Target (ADF-H domain-containing protein, from the fungal group leotiomyceta; possibly one domain of it): MQDIIVAEPPPPSHNPSQSNHQHQDDKTKLDMASESRLYTFSTSTTEKLRKFRLSTSRAKDPQAPIKQDQIDKKTLEISQADDETYTKVQDIADELPEHAPRFVLLSYPLTLASGRLSVPYVMLYYLPVTTNAEMRMLYAGAKELMRNTAEVNKIIEITEAEDLDDIEEKLKGDA
Starting binder (a 63-residue minibinder with three helices): SEAEEEELRERLRRRLQRYFSEMPDEDFEEYLRELGLDPVSEEDREAYREELIERLMRFVAEN

Folding the sequences together gives this model.
């Protein structure tokens, strides 16, 4: 019972030793980029996410662009897991790793019961049941950041590639 | 070297401490529930925070 630390962990209480000012902007920027965020996105990854978001703009073509992103467990950088953008749900289902988690971004044209075309843009939070606890912790911690960075409003949690077989029911809400 | 590895570990510890300390309590409780943990007191919540930091530090350092 005495292993519980009651004293507050230090907030990063502005290291007073950062008072040395020359070139402080350059060094502080690098230090803060590496220390102030737990998860990071490179400029390239951010640009890829923006382009993917814009490519879900479906002028006349019922495209279903799909990509998968991952957390690098050594650096905690989030980036695209492969250099592929898929257009068929079966292709991403075949590529999902059996034992590693992924953030899957998906845009999927649906024809609603009213006859209107809907193109939901969602994140599939793919977390196989065999995922170890630490990877679960990493992905759970990044979930909201990834939602915000990719600008999706809906998260659908899945545990196996076969969950994609009923993706249309999941996209329509309560199936 | 051991000195470089210790420096990286301390940087990671500070990043994790900041990350969890800046998380609103409500969000942290949801995070714990997603992991299957159910804090019943503020003391439990702080103990989980420290445990999670140490587990993540070991995981990242070993892989």
């Amino acid at each position: 019972m005495q292993d519980i630390i009651v004293a507050e962990p230090p907030p990063p209480s502005h290291n007073p030793s950062q008072s040395n000012h020359q070139h402080q902007d350059d060094k502080t920027k690098l230090d803060m980029a590496s220390e102030s965020r737990l998860y990071t996105f490179s400029t390239s990854t951010t640009e890829k996410l923006r382009k993917f978001r814009l490519s879900t703009s479906r002028a006349k073509d019922p495209q279903a662009p799909i990509k998968q992103d991952q957390i690098d467990k050594k650096t905690l950088e989030i980036s695209q897991a492969d250099d592929e953008t898929y257009t068929k749900v079966q292709d991403i289902a075949d590529e999902l790793p059996e034992h590693a988690p992924r953030f899957v971004l998906l845009s999927y044209p649906l024809t609603l019961a009213s006859g209107r075309l809907s193109v939901p843009y969602v994140m599939l939070y793919y977390l196989p049941v065999t995922t170890n606890a630490e990877m679960r912790m990493l992905y759970a911690g990044a979930k909201e950041l990834m939602r915000n960075t990719a600008e999706v409003n809906k998260i659908i949690e899945i545990t196996e590639a076969e969950d994609l077989d009923d993706i249309e029911e999941k996209l329509k809400g309560d199936a | 070297s051991e000195a470089e590895e210790e420096e990286l570990r301390e940087r990671l510890r500070r990043r994790l401490q900041r990350y969890f300390s800046e998380m609103p309590d409500e969000d942290f409780e949801e995070y714990l529930r997603e992991l299957g943990l159910d804090p019943v007191s503020e003391e439990d919540r702080e103990a989980y925070r420290e445990e999670l930091i140490e587990r993540l530090m070991r995981f990242v350092a070993e892989n």

The binder sits against two neighboring parts of the target. The first is the stretch from Asp31 to Tyr39, where a helix gives way to a loop. The second is the helix from Ala133 to Gly141, flanked by the loop residues Lys73 to Thr75. The surface is mixed: Leu38, Tyr39, Met135, Met137 and Leu138 offer greasy contacts, while Glu35, Glu134, Arg136, Lys73 and Lys74 carry charge.

In the starting design, the binder's helix 1 covers the first part. Its Arg15 side chain hydrogen-bonds to the target backbone at Ser34, Arg37 and Leu38, and its Leu16 and Tyr19 lie against Leu38. Helices 2 and 3 cover the second part, with Leu35, Leu52 and Leu56 against Met137 and Phe59 reaching Lys73, Glu134, Met135 and Leu138.

Nothing here is measured: a structure prediction model supplies both the poses and the interface judgments behind every change in binding. Each round compares one mutation with the parent sequence, meaning the best design so far.

## Round 1: L56F

L56F makes predicted binding weaker, so Leu56 stays. This helix 3 residue touches the target's Met137 and Leu138, and Phe56 touches the same two. The one recorded loss is elsewhere, where the backbone of the binder's Asn63 gives up its hydrogen bond to Lys74. The bulkier ring may simply be harder to accommodate here, though the contacts alone don't settle it.

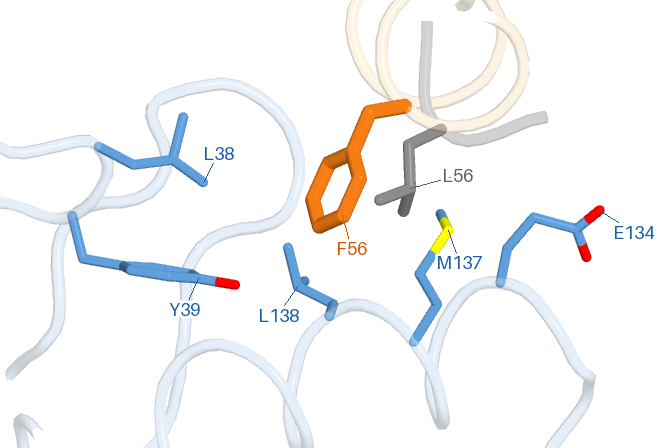
Close-up of L56F, with the old side chain in gray, the new one in orange and the target's Leu38, Tyr39, Glu134, Met137 and Leu138 in blue. The close-ups each come from a single predicted structure, whose polar contacts are dashed; only those that persist from model to model count as bonds in the text.

## Round 2: R15H

The R15H variant has been scored against the parent sequence, and its predicted binding is judged worse. Arg15 is kept. On helix 1, the arginine side chain hydrogen-bonds to the target backbone at Ser34, Arg37 and Leu38 and lies against Glu35. With His15, the model doesn't settle on a placement it trusts, so there are no new contacts to read. A likely reason is that histidine is shorter and mostly uncharged, and so a poor stand-in for an arginine that serves several partners beside an acidic residue.

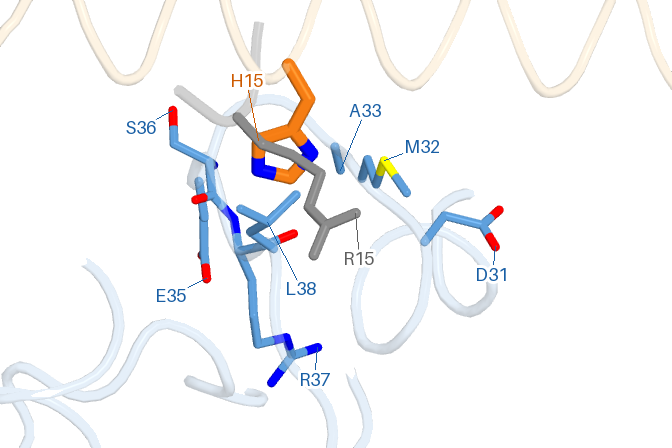
Close-up of R15H with the target's Asp31, Met32, Ala33, Glu35, Ser36, Arg37 and Leu38.

## Round 3: Y19F

So here's the deal with the Y19F variant: it is predicted to bind the target better, and it becomes the new parent sequence. Tyr19, on helix 1, rests on the target's Leu38, Tyr39 and Gly141, and its side chain hydrogen-bonds to the backbone of Gly141. Phe19 loses that bond but keeps all three packing contacts. Elsewhere, the binder's Arg18 gains a hydrogen bond to Ser36, while Glu34 loses one to Tyr125 and Asn63 lets go of Lys73 and Lys74. The contact tally doesn't explain the gain. One possibility is that a purely greasy ring suits this spot better than one whose hydroxyl must be kept satisfied.

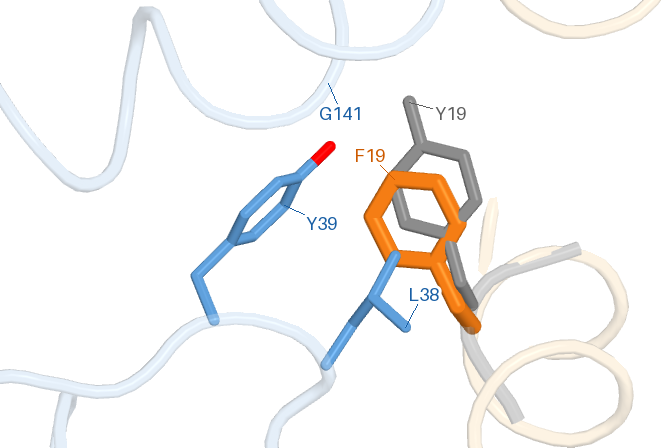
Close-up of Y19F, the old binder laid onto the new pose, with the target's Leu38, Tyr39 and Gly141.

## Round 4: F59D

The predicted affinity of the F59D variant, set against the parent sequence, comes out far behind. Phe59 remains. Near the end of helix 3, it lies against the target's Lys73, Asn132, Glu134, Met135 and Leu138, a broad set of contacts for one side chain. For Asp59 the model offers no pose it is confident in. Aspartate is small and negatively charged, so it probably can't replace the ring's greasy contacts, and it would bring its charge close to that of Glu134.

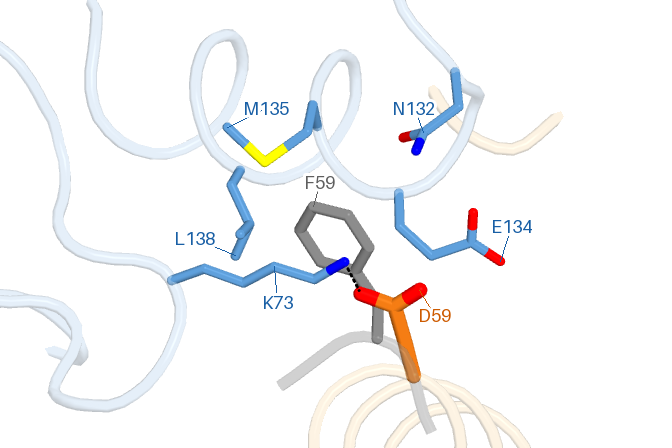
Close-up of F59D with the target's Lys73, Asn132, Glu134, Met135 and Leu138.

## Round 5: F59I

F59I makes predicted binding much weaker, and the parent sequence again stands. This mutation keeps position 59 greasy but removes the aromatic ring. Ile59 still meets Lys73, Glu134 and Leu138 on the target, but not Asn132 or Met135. The whole pose shifts too, and the binder's Leu56 loses its contact with Leu138. The smaller side chain seems unable to fill the space that phenylalanine occupies.

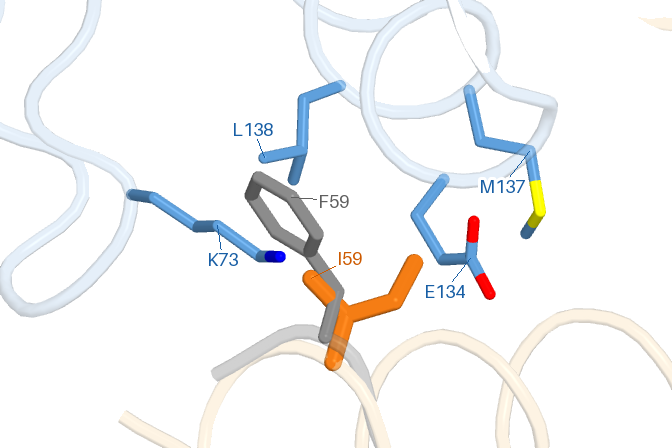
Close-up of F59I, the old binder laid onto the new pose, with the target's Lys73, Glu134, Met137 and Leu138.

## Round 6: L56D

The L56D variant has been scored against the parent sequence, and its predicted binding is judged far worse. Leu56 stays in place. In the current parent it touches the target's Glu134, Met137 and Leu138. With Asp56, no trustworthy pose emerges. A negative charge is a poor match for Met137 and Leu138, and Glu134 is acidic as well, which likely adds to the problem.

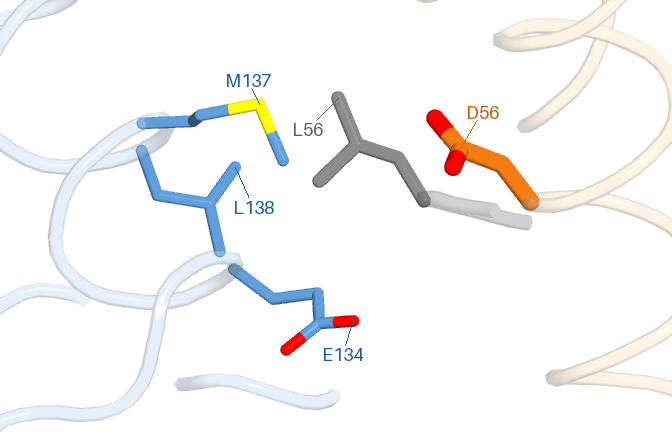
Close-up of L56D, the variant laid onto the earlier design's pose, with the target's Glu134, Met137 and Leu138.

## Round 7: L16N

So here's the deal with the L16N variant: it is predicted to bind the target much worse, and it is set aside. Leu16 sits on helix 1 and has a single recorded partner, the target's Leu38. Asn16 leaves the model without a confident pose. Asparagine is close to leucine in size but polar, so the likely cost is the loss of a greasy pairing with Leu38.

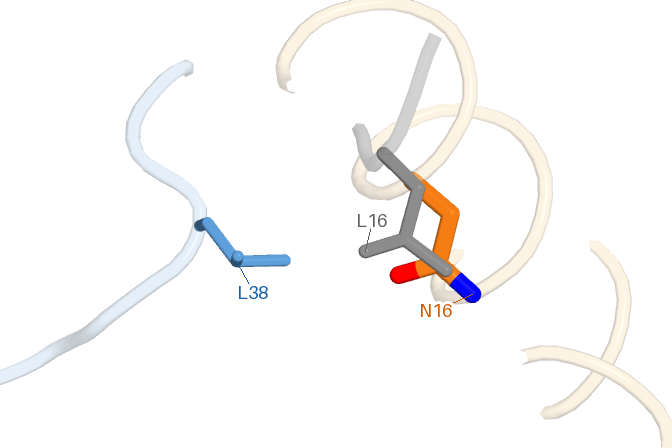
Close-up of L16N, the variant laid onto the earlier design's pose, with the target's Leu38.

## Round 8: E62S

The predicted affinity of the E62S variant, set against the parent sequence, comes out ahead, so the parent now carries Y19F and E62S. Glu62 lies in the tail after helix 3 and makes only marginal contact with the target's Lys73. Ser62 is much more engaged: its backbone hydrogen-bonds to Lys73 and Lys74, and there is a further hydrogen bond to Lys73. Nearby, the backbone of Val60 also bonds to Lys74. Over on helix 1, Arg14 forms a salt bridge with Glu35, and Arg15 packs against that same residue. A small polar side chain may let the tail settle closer to the target than the longer glutamate does.

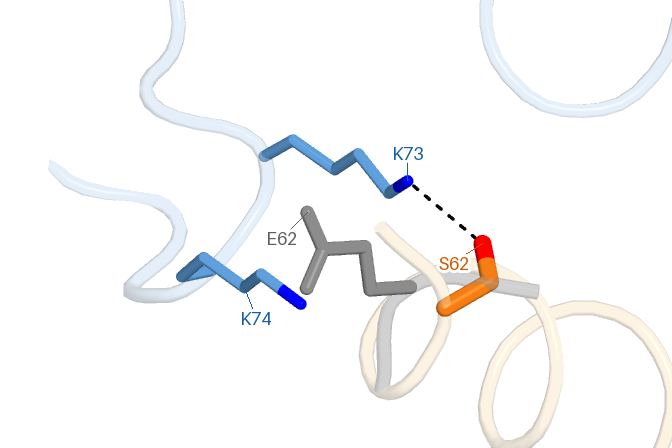
Close-up of E62S, the old binder laid onto the new pose, with the target's Lys73 and Lys74.

## Round 9: F59W

F59W makes predicted binding much weaker, so Phe59 holds its place. Trp59 keeps the backbone hydrogen bond to Lys73 and still meets Lys73, Glu134, Met135 and Leu138, losing only Asn132. More changes at a distance: Arg14 loses its salt bridge with Glu35, Arg15 its bond to the backbone of Arg37, and Glu34 its salt bridge with Arg136, while Leu35 gains contact with Ala133. Tryptophan is aromatic but larger, and its extra bulk may disturb how the rest of the binder sits.

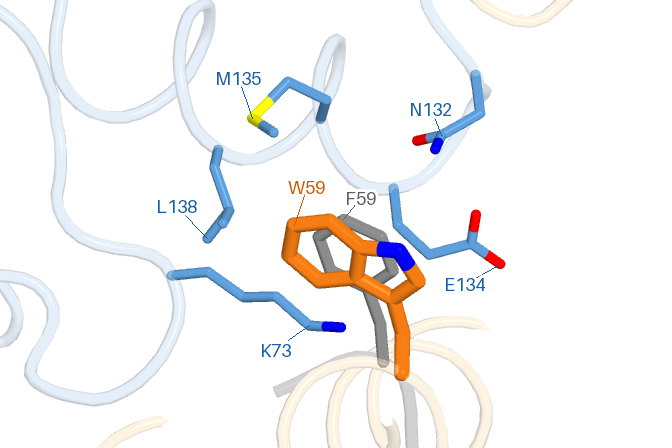
Close-up of F59W with the target's Lys73, Asn132, Glu134, Met135 and Leu138.

## Round 10: R18A

The R18A variant has been scored against the parent sequence, and its predicted binding is judged equivalent. It is not carried forward. Arg18, on helix 1, lies against the target's Ser36, and Ala18 has no lasting contact at all. Arg14 and Arg15 also lose their contacts with Glu35. That such losses leave the prediction level suggests that Arg18 contributes little.

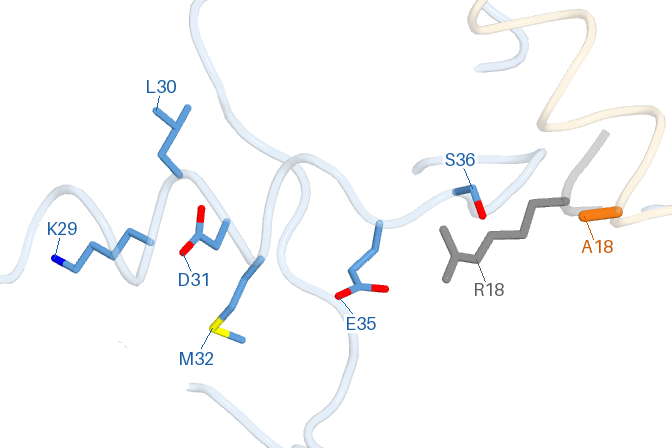
Close-up of R18A with the target's Lys29, Leu30, Asp31, Met32, Glu35 and Ser36.

## Round 11: E34I

So here's the deal with the E34I variant: it is predicted to bind the target better, and it joins Y19F and E62S in the parent sequence. Glu34, on helix 2, forms a salt bridge with the target's Arg136. Ile34 gives up that charge pairing and instead packs against Ala133, Arg136 and Met137. Greasy contact with several residues appears to be worth more here than one salt bridge at the surface.

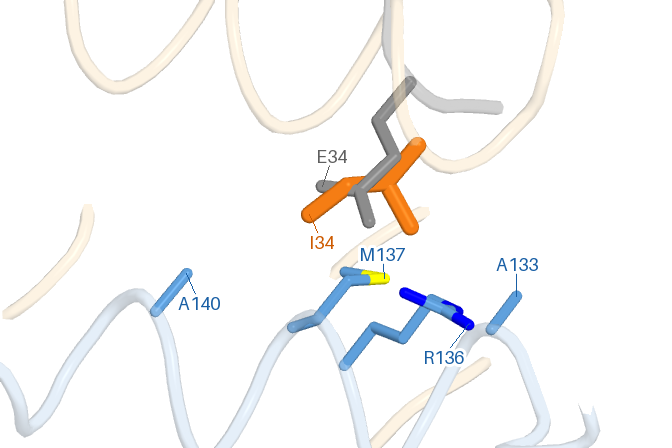
Close-up of E34I with the target's Ala133, Arg136, Met137 and Ala140.

## Round 12: S62A

The predicted affinity of the S62A variant, set against the parent sequence, comes out behind. Ser62 is retained. Ala62 keeps its backbone hydrogen bond to the target's Lys73, but the one to Lys74 disappears, as does the additional bond to Lys73. Alanine is small like serine but has no hydroxyl, so the polar group itself probably matters at this position.

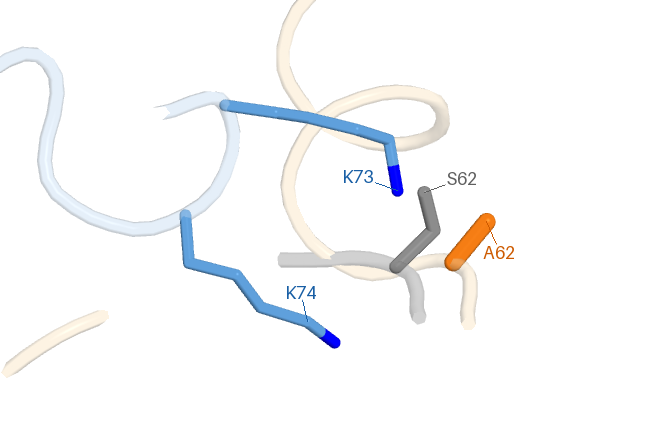
Close-up of S62A with the target's Lys73 and Lys74.

## Round 13: L35H

L35H makes predicted binding much weaker, and the parent keeps Leu35. This helix 2 residue packs against the target's Met137. His35 touches both Met137 and Arg136, and Asn63 gains a hydrogen bond to Lys74. Against that, the neighboring Ile34 loses Ala133 and Arg136, and Arg55 no longer packs on Glu134. A polar ring is likely a poorer partner for Met137 than leucine, and it seems to disturb its neighbors.

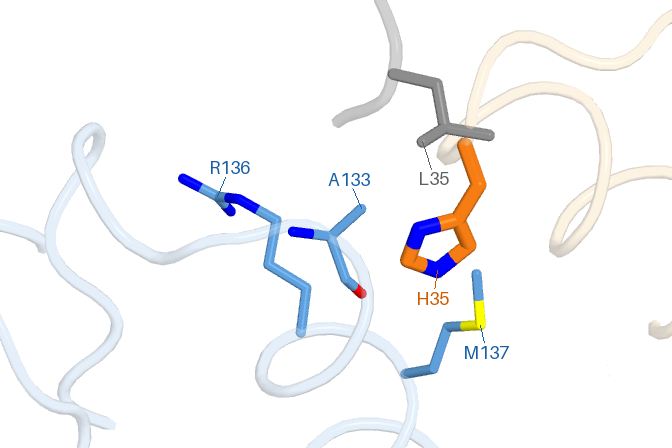
Close-up of L35H with the target's Ala133, Arg136 and Met137.

## Round 14: R55N

The R55N variant has been scored against the parent sequence, and its predicted binding is judged worse. Arg55 stays. From helix 3, it packs against the target's Glu134 and forms a salt bridge with it. Asn55 hardly reaches that residue. Asparagine is shorter and uncharged, so the loss of the charge pairing is the likely cause.

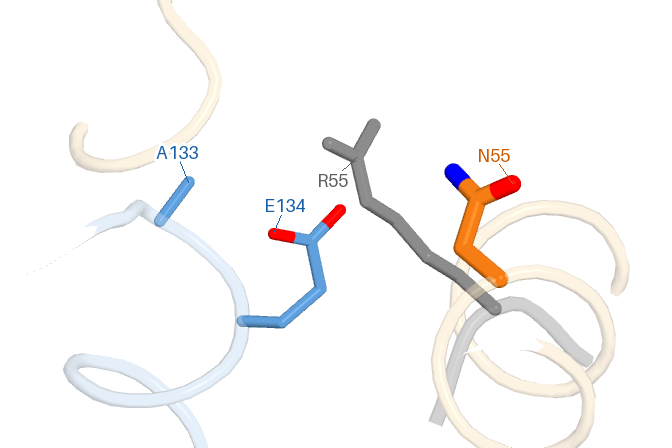
Close-up of R55N with the target's Ala133 and Glu134.

## Round 15: R14Y

So here's the deal with the R14Y variant: it is predicted to bind the target about the same, and the parent is unchanged. Arg14, on helix 1, forms a salt bridge with the target's Glu35. Tyr14 finds no stable partner. Since the prediction holds level without it, this salt bridge probably adds little.

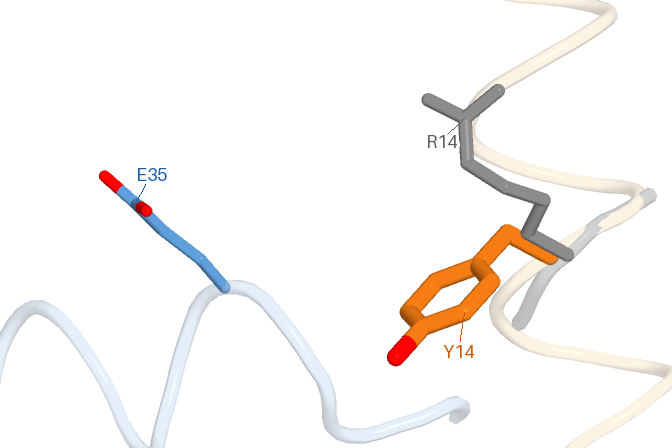
Close-up of R14Y with the target's Glu35.

## Round 16: L12I

The predicted affinity of the L12I variant, set against the parent sequence, comes out even, and Leu12 is kept. This helix 1 residue sits at the margin, only grazing the target's Leu38 and Leu76. Ile12 packs against Thr75 instead. The swap trades one greasy side chain for another of equal size, which may be why so little changes.

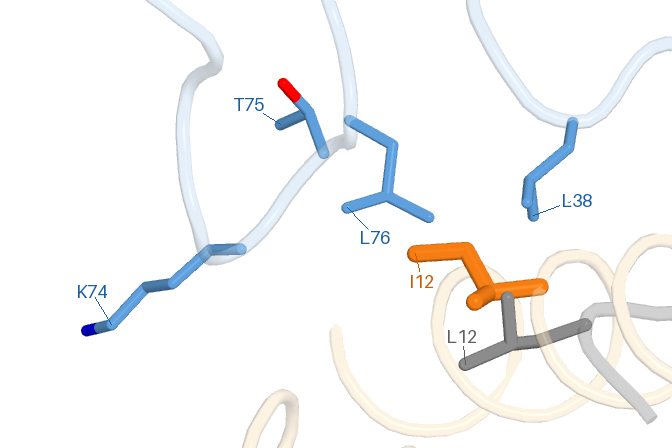
Close-up of L12I with the target's Leu38, Lys74, Thr75 and Leu76.

## The final design

The best design is the starting sequence with Y19F, E34I and E62S. It is predicted to bind far better than the start, and the model is confident in its interface.

Final binder: SEAEEEELRERLRRRLQRFFSEMPDEDFEEYLRILGLDPVSEEDREAYREELIERLMRFVASN

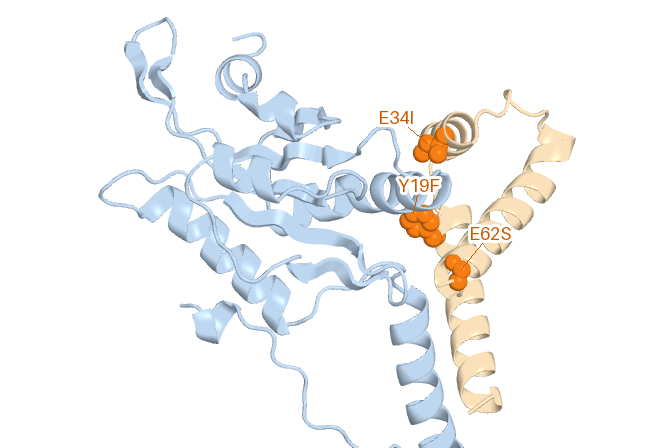
The whole final complex, with the target in pale blue, the binder in pale orange and the side chains that differ from the start as orange spheres.

## What this target wants from a binder

The predictions favor a greasy core with well-placed polar contacts around it. Position 59 is the most thoroughly tested: phenylalanine is preferred over aspartate, isoleucine and tryptophan, so both the ring and its size seem to matter. Leucine is favored at 56, where a larger ring costs something and a negative charge costs far more. Leucine also suits 16, against Leu38, and 35, against Met137; a polar replacement at either is predicted to be very costly. Phenylalanine at 19 and isoleucine at 34 extend this greasy surface, even though each gives up a polar contact.

Polar groups pay off in particular places. Arginine at 15 serves the target backbone around Ser34 to Leu38, and arginine at 55 pairs with Glu134. Serine at 62 does better than either glutamate or alanine beside Lys73 and Lys74.

Positions 12, 14 and 18 look tolerant of the single swaps tried there. Tyr31 and Leu52 also touch Met137 but were never varied, so their importance remains open. The main things to avoid are acidic side chains at 56 and 59, polar ones at 16 and 35, and the assumption that every added contact or salt bridge improves predicted binding.